Side-chain swaps in a nanobody against a Streptomyces NUDIX hydrolase

The target was a NUDIX hydrolase from Streptomyces: MDDDARRAWSRTVAYFRCLDEHATHRHHFRHTDEDGNHWYFEAVPDRDELVVIKQPEVTGSGRLLRYSWQHLEDAHGFLTDQPIDPAEDPVETVTAEEFGRVWAG

The starting nanobody, numbered sequentially along its chain, was: DVQLVESGGGLVQAGGSLRLSCAASGFTFFLLAMYWGRQAPGKGREWVSDIIFNNRLKYYASSVKGRFTISRDNAKNTLYLQMNNLKPEDTALYYCVKAFPTDDGYIISVWGQGTQVTVSS

This is the structural model for those sequences.
């Protein structure tokens, strides 16, 4: 096993985990794309950006995909590395309760 | 699956600059756990730099800090290494790596073929 690859992966996990564990305020968003996929985001501040730390997606067929520091990527997708800009991005704010229902499945 | 293709290497005089590119492709491409390494002739592999998320968290080997800059362009699925003030000891095959978790909990890596950088005195 390559020690350098393990270090890079561990640093990636540690970054997102630290944000999740130390967050004092969380923002929740939704975006529905033109194919009927529903994307949800839990984002937290890191300096001047809103970083996504949880990303459930409900596909047009109804499948739930969940991404976070515990599951960064798989054959179907990955946790976005793009910060949310509520002024520019096609997202709408949702409640923590709505987000939590989607996250739980 | 994931394929990594490096380019931008070549022959350059000491003090010169090069920019390496690593074009990534694949159905589940993911840039979060990527890094540059190099291997000089007759020597072991050396980690050079890695980047975590959004061009903000970058780490460098002490031998290159202040001279090399790692970056990425998500729209192009491309990782870069800007190398300035090159020295003969930077001569090496440079390669990019994507780290993946496996089903049994190990971390594996996918390697590019590499691009040769040769720095002449």
């Amino acid at each position: 096993m390559d020690d350098d690859a393990r270090r890079a992966w561990s640093r990636t996990v540690a970054y997102f985990r630290c944000l999740d564990e130390h967050a004092t305020h969380r923002h929740h968003f939704r975006h529905t794309d033109e194919d009927g996929n529903h994307w949800y985001f839990e984002a937290v501040p890191d300096r001047d950006e809103l970083v996504v730390i949880k990303q459930p997606e409900v596909t047009g067929s109804g499948r739930l995909l969940r991404y976070s520091w515990q599951h960064l990527e798989d054959a179907h997708g990955f946790l976005t590395d793009q910060p949310i800009d509520p002024a520019e991005d096609p997202v709408e704010t949702v409640t923590a309760e709505e987000f939590g229902r989607v996250w739980a499945g | 699956d994931v394929q990594l293709v490096e380019s931008g290497g070549g022959l350059v005089q000491a003090g010169g600059s090069l920019r390496l590119s690593c074009a990534a492709s694949g159905f589940t491409f993911f840039l979060l756990a990527m890094y540059w390494g190099r291997q000089a002739p007759g020597k072991g592999r050396e980690w050079v730099s890695d980047i975590i998320f959004n061009n903000r968290l970058k780490y460098y080997a002490s031998s290159v800090k202040g001279r090399f800059t790692i970056s990425r362009d998500n729209a192009k699925n491309t990782l870069y290494l800007q190398m300035n003030n090159l020295k003969p000891e930077d001569t090496a095959l440079y390669y990019c790596v994507k780290a993946f978790p496996t089903d049994d909990g190990y971390i594996i890596s996918v390697w590019g073929q590499g691009t040769q950088v040769t720095v002449s005195s």

All structures and binding effects described here were predicted by computer, and experiments might tell a different story.

1. The first variant, I108V, shortened an isoleucine in the binder's CDR3 loop by one carbon. The starting design could not be placed reliably on the target, so Ile108 had no known partners. The modelled interaction stayed about the same, and the swap was left behind. The placement was still uncertain with valine.

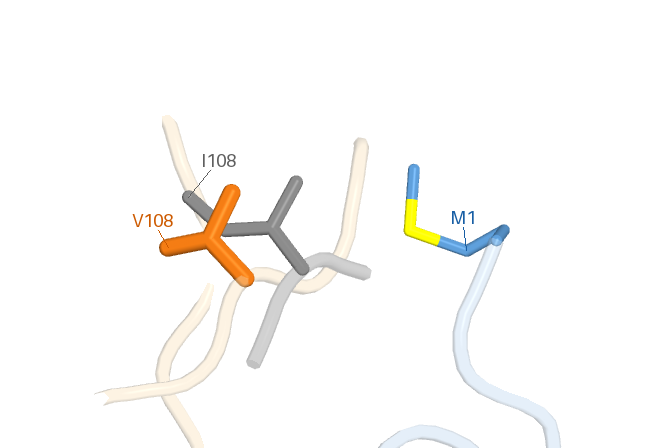
The I108V swap near target Met1, with the old side chain in gray, the new one in orange and the target in blue. Throughout, dashed lines are the polar contacts of just the one model drawn; the text goes by what most predictions agree on, which may be fewer bonds.

2. F30Y added a hydroxyl to the aromatic ring of the binder's Phe30, a CDR1 residue whose contacts were also unknown. The swap was computed to be roughly neutral, and the starting design remained the best design so far. No trustworthy pose emerged, and there was little to choose between the two rings.

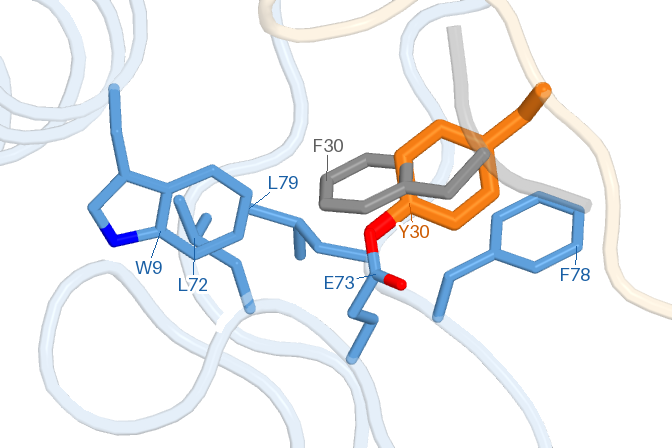
F30Y with target residues Trp9, Leu72, Glu73, Phe78 and Leu79.

3. In CDR3, A99R put a long, positively charged arginine in place of the binder's small Ala99, which had no assignable contacts. The modelled interaction got weaker, so alanine stayed. Either the bulk or the charge may have been hard to accommodate, but the variant's position on the target was too uncertain to tell.

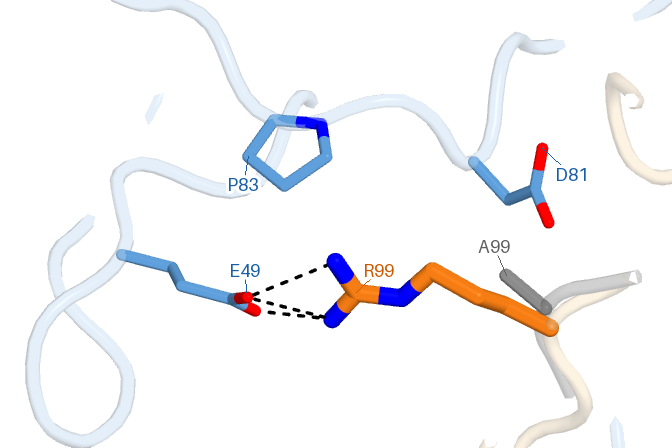
A99R with target Glu49, Asp81 and Pro83, the old binder overlaid on the new pose.

4. L32K exchanged the binder's hydrophobic Leu32, in CDR1, for a charged lysine. What the leucine touched in the starting design was unresolved. This swap was computed to be unfavorable and was dropped. Lysine's contacts could not be trusted either, so the loss of a nonpolar surface was only a possible explanation.

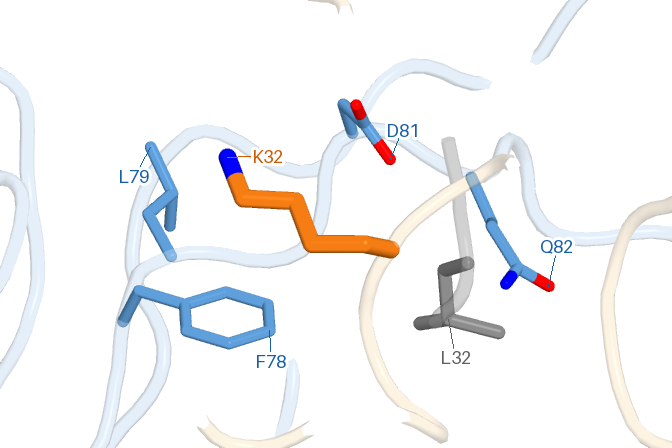
L32K with target Phe78, Leu79, Asp81 and Gln82, the old binder superimposed on the new pose.

5. L32S replaced the same leucine with a small, uncharged serine. Compared with the starting design, the modelled interaction got weaker, again without a dependable pose. Since a long charged residue and a short polar one both fell short, leucine's hydrophobic character probably mattered, and it was retained.

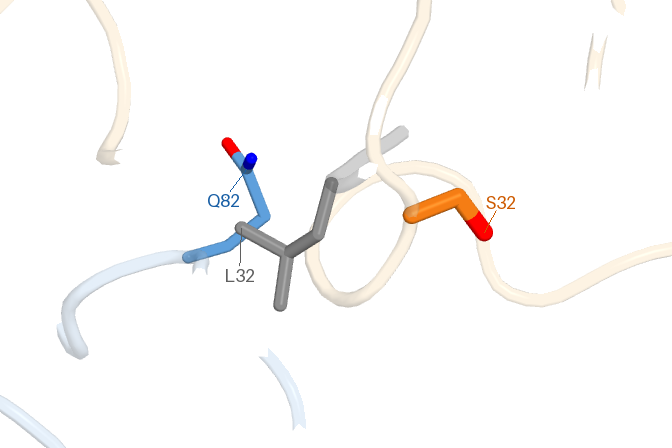
L32S beside target Gln82, with the old binder laid over the new pose.

6. Y59L traded the binder's Tyr59, a CDR2 residue with no established partners, for leucine. The modelled interaction was essentially unchanged, and tyrosine stayed. Removing the ring and its hydroxyl had no evident cost, although a variant with such an uncertain orientation said little about their value in a well-formed interface.

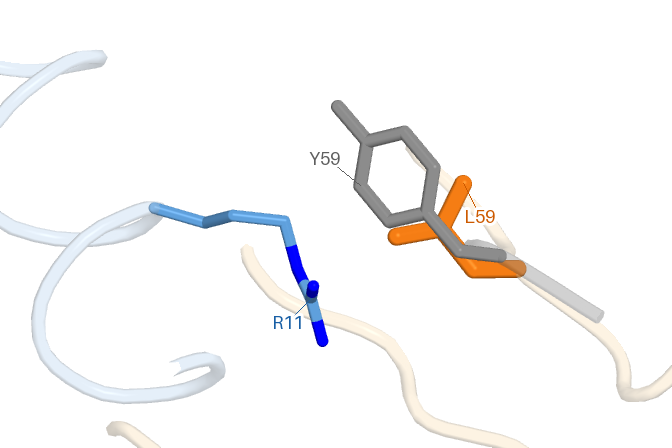
Y59L shown with target Arg11.

7. S109G removed the side chain of the binder's Ser109 in CDR3, whose surroundings on the target were undetermined. The swap was computed to be unfavorable, leaving the starting sequence as the best design so far. Glycine may have made the loop too flexible, but there were no reliable contacts to check that idea against.

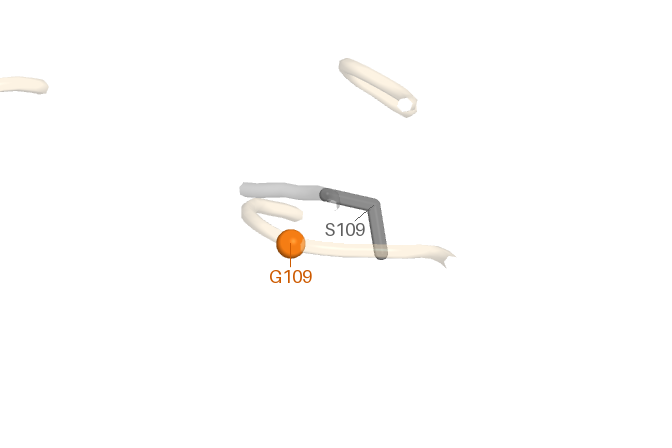
S109G with the old binder overlaid on the new pose and no target residue near enough to draw.

8. F30S put a small, polar serine in place of the binder's Phe30, whose ring had no defined contacts. The modelled interaction got much stronger, and this variant became the best design so far. The nanobody now had a credible pose, in which Ser30 hydrogen-bonded to target Glu73 through both its backbone and its side chain and rested against target Phe78. Tyrosine had also offered a hydroxyl, so the likely advantage was a hydroxyl held close to the backbone, with no bulky ring in the way.

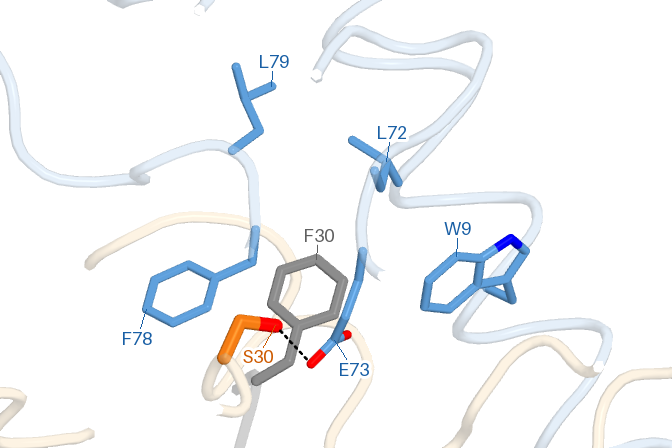
F30S among target residues Trp9, Leu72, Glu73, Phe78 and Leu79.

9. With Ser30 carried forward, I52V trimmed the binder's Ile52, a CDR2 residue that lay against Arg11 and Thr12 on a target helix. The swap made little difference to the modelled interaction and was not kept. Val52 touched target Arg11 and Tyr15, the binder's Tyr35 gained contact with target Ala8, and Ser30 lost its backbone hydrogen bond to target Glu73. A slightly smaller branched hydrophobic residue seemed to serve about equally well.

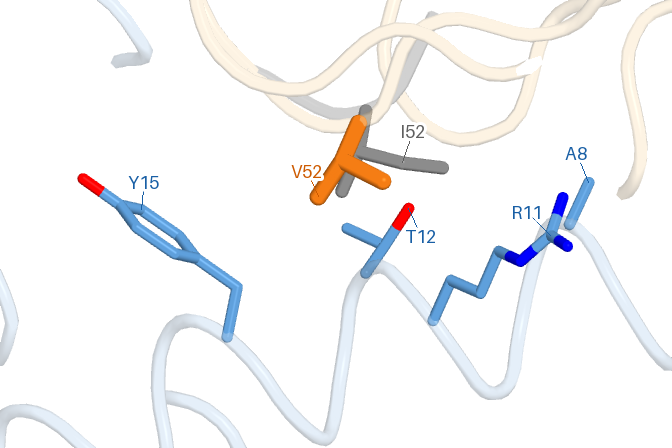
I52V with target Ala8, Arg11, Thr12 and Tyr15.

10. Next door in CDR2, F53V replaced the binder's Phe53, which contacted target Tyr15, Phe16, Val51 and Asp81. The swap was computed to be favorable and joined F30S in the best design so far. Val53 still met target Tyr15 and Phe16 but no longer reached Val51 or Asp81. An improvement despite lost contacts suggested that the ring had been crowding the site, perhaps near the charged aspartate.

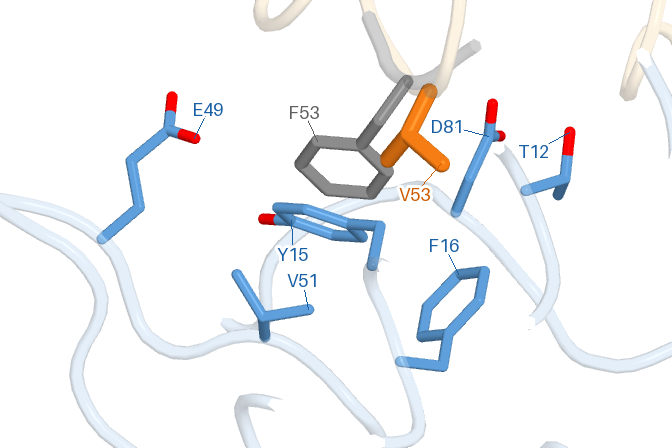
F53V with target Thr12, Tyr15, Phe16, Glu49, Val51 and Asp81.

11. F100V made the same chemical change in CDR3, where the binder's Phe100 only grazed target Glu73. The modelled interaction held roughly steady, and phenylalanine remained. Val100 had no consistent partner on the target. Elsewhere, the binder's Thr28 gained a hydrogen bond to the backbone of target Ala75 and a contact with Gly77, while Ser30 lost its backbone bond to target Glu73. The ring at position 100 apparently contributed little.

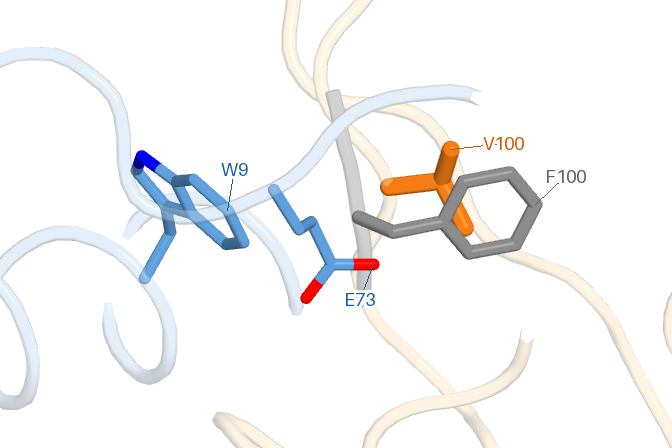
F100V alongside target Trp9 and Glu73.

12. S30K introduced lysine at the binder's Ser30, which hydrogen-bonded to target Glu73 and sat against Phe78. The modelled interaction got much weaker, and serine was kept. Lys30 still touched target Phe78, but it bonded to the backbone of Asp74 and lost the bonds to Glu73. Despite the acidic neighbors, no salt bridge appeared. The site seemed to reward serine's short reach and hydrogen-bond geometry more than an opposite charge.

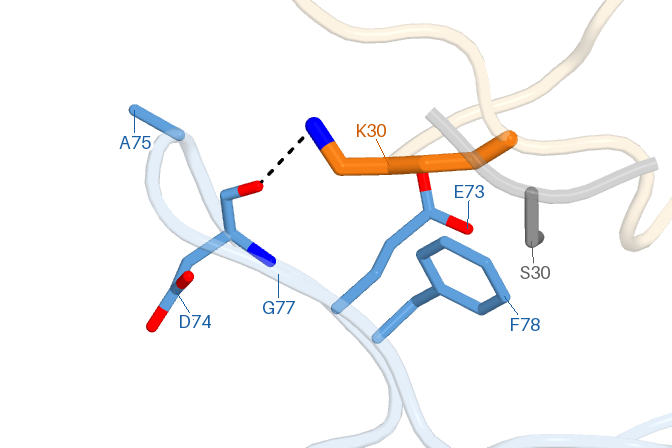
S30K with target Glu73, Asp74, Ala75, Gly77 and Phe78.

13. S109N placed a larger amide side chain at the binder's Ser109, which lightly brushed target Asp2 and Ala5. This variant was computed to be unfavorable and was set aside. Asn109 made the same faint contacts, and the binder's Arg56 gained a hydrogen bond to the backbone of target Asp46. These contacts did not explain the result. As glycine had also done worse, serine may have suited the loop's own shape.

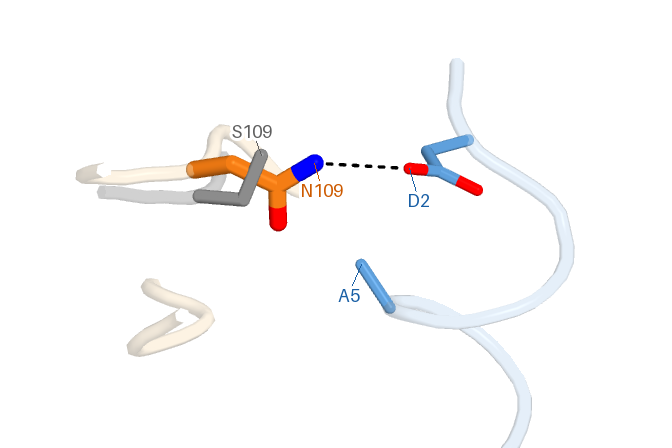
S109N near target Asp2 and Ala5.

14. I52Q brought a polar glutamine to the spot where the binder's Ile52 leaned on target Arg11 and Thr12. The modelled interaction weakened, so the best design so far kept isoleucine. Gln52 held the Arg11 contact and hydrogen-bonded to both the backbone and side chain of Thr12, while the binder's Val53 reached target Asp81. Since valine had been tolerated, the position probably preferred a nonpolar residue. A buried amide gives up its bonds to water, and the new bonds may not have repaid that cost.

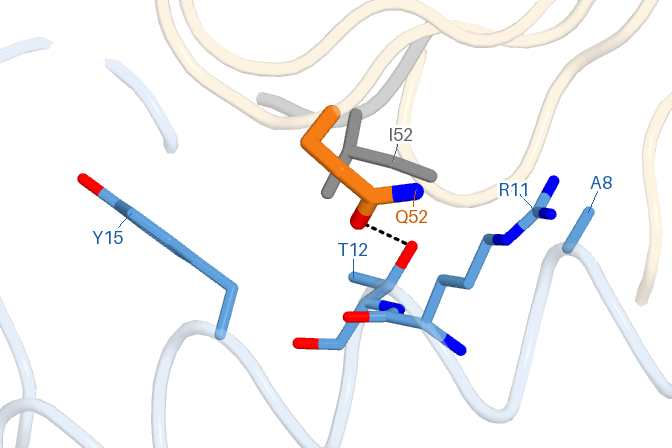
I52Q among target residues Ala8, Arg11, Thr12 and Tyr15.

15. A99M lengthened the binder's Ala99, which nestled against target Ala5, into methionine. The swap was computed to be strongly unfavorable and was discarded. Met99 still touched Ala5, but the binder's Ala33, Asn74 and Ile107 lost their contacts with target Ala8, Gln82 and Ala5, respectively. The longer side chain probably propped the two surfaces apart. A shortage of room would also fit the earlier result with arginine.

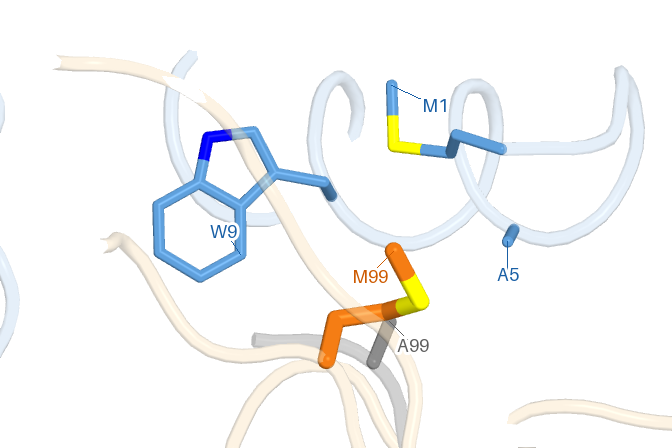
A99M with target Met1, Ala5 and Trp9.

16. V53G removed the side chain of the binder's Val53, which rested on target Tyr15 and Phe16. The modelled interaction got stronger, making this variant the best design so far. Gly53 only skimmed target Tyr15 and Asp81, and the binder's Leu32 lost contact with target Thr12. However, the binder's Asn54 gained a hydrogen bond to target Glu49 and a contact with Pro83. Each step from phenylalanine to valine to glycine had helped, suggesting that extra room, and perhaps backbone freedom, let CDR2 settle into a better fit.

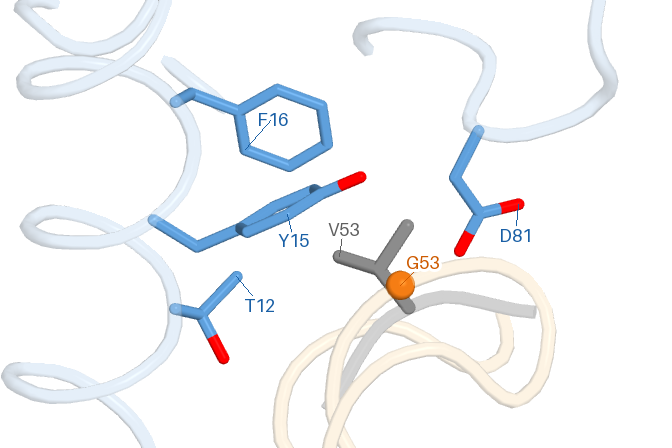
V53G with target Thr12, Tyr15, Phe16 and Asp81.

17. In the design carrying Ser30 and Gly53, F100T substituted threonine for the binder's Phe100, which made only glancing contact with target Glu73. The swap was computed to be about neutral and was not adopted. Thr100 hydrogen-bonded to Glu73, and the binder's Pro101 also came into contact with that glutamate. The new bond may have done little more than replace one with water.

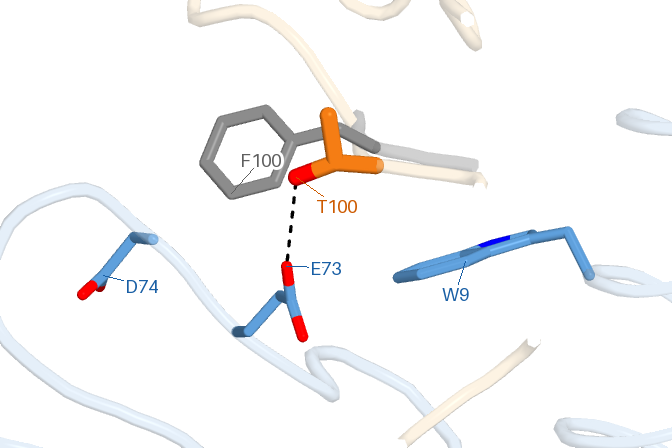
F100T beside target Trp9, Glu73 and Asp74.

The best design overall differed from the start by F30S and F53G, and it had a confidently predicted interface and a much stronger modelled interaction. Its sequence was: DVQLVESGGGLVQAGGSLRLSCAASGFTFSLLAMYWGRQAPGKGREWVSDIIGNNRLKYYASSVKGRFTISRDNAKNTLYLQMNNLKPEDTALYYCVKAFPTDDGYIISVWGQGTQVTVSS

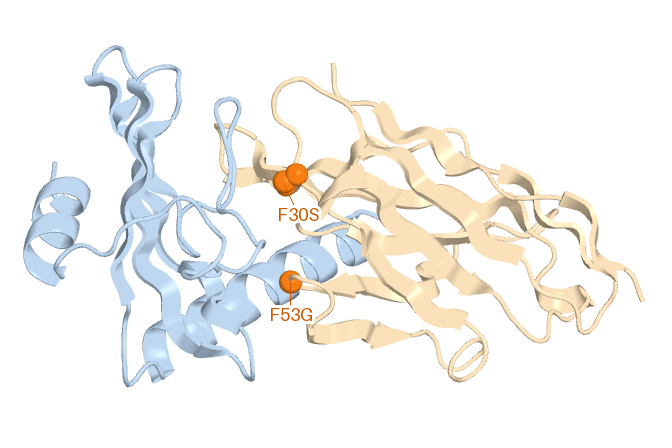
The whole final complex, with the target in pale blue, the binder in pale orange and the changed positions, F30S and F53G, as orange spheres.

In the final model, much of the interface lay along the helix near the target's N-terminus. The binder's Ala33, Tyr35, Trp47, Ala99, Pro101 and Ile107 covered the stretch from target Asp4 to Trp9, while its Leu32, Ile52, Leu57 and Tyr59 covered target Arg11, Thr12, Tyr15 and Phe16. The binder's Thr28 and Ser30 met the target loop bearing Glu73 and Phe78. Salt bridges linked binder Asp50 to target Arg11, binder Arg56 to target Asp48 and Glu49, binder Arg72 to target Asp81, and binder Lys98 to target Glu73. Arg56 also sat close to the like charge of target Arg47. No swap tested these charged binder residues.

Against this target, the predictions favored small side chains at three binder positions: serine at 30 to hydrogen-bond with target Glu73, glycine at 53 beside target Tyr15, and alanine at 99 against target Ala5. They also favored hydrophobic leucine at 32, isoleucine or valine at 52, and serine at 109, the last for unclear reasons. Position 100 accepted every residue tried, while the neutral swaps at 59 and 108 were made only in a design with no reliable pose. The predictions argued against bulk at 30, 53 and 99 and against polar replacements at 32 and 52, even when a replacement offered new hydrogen bonds.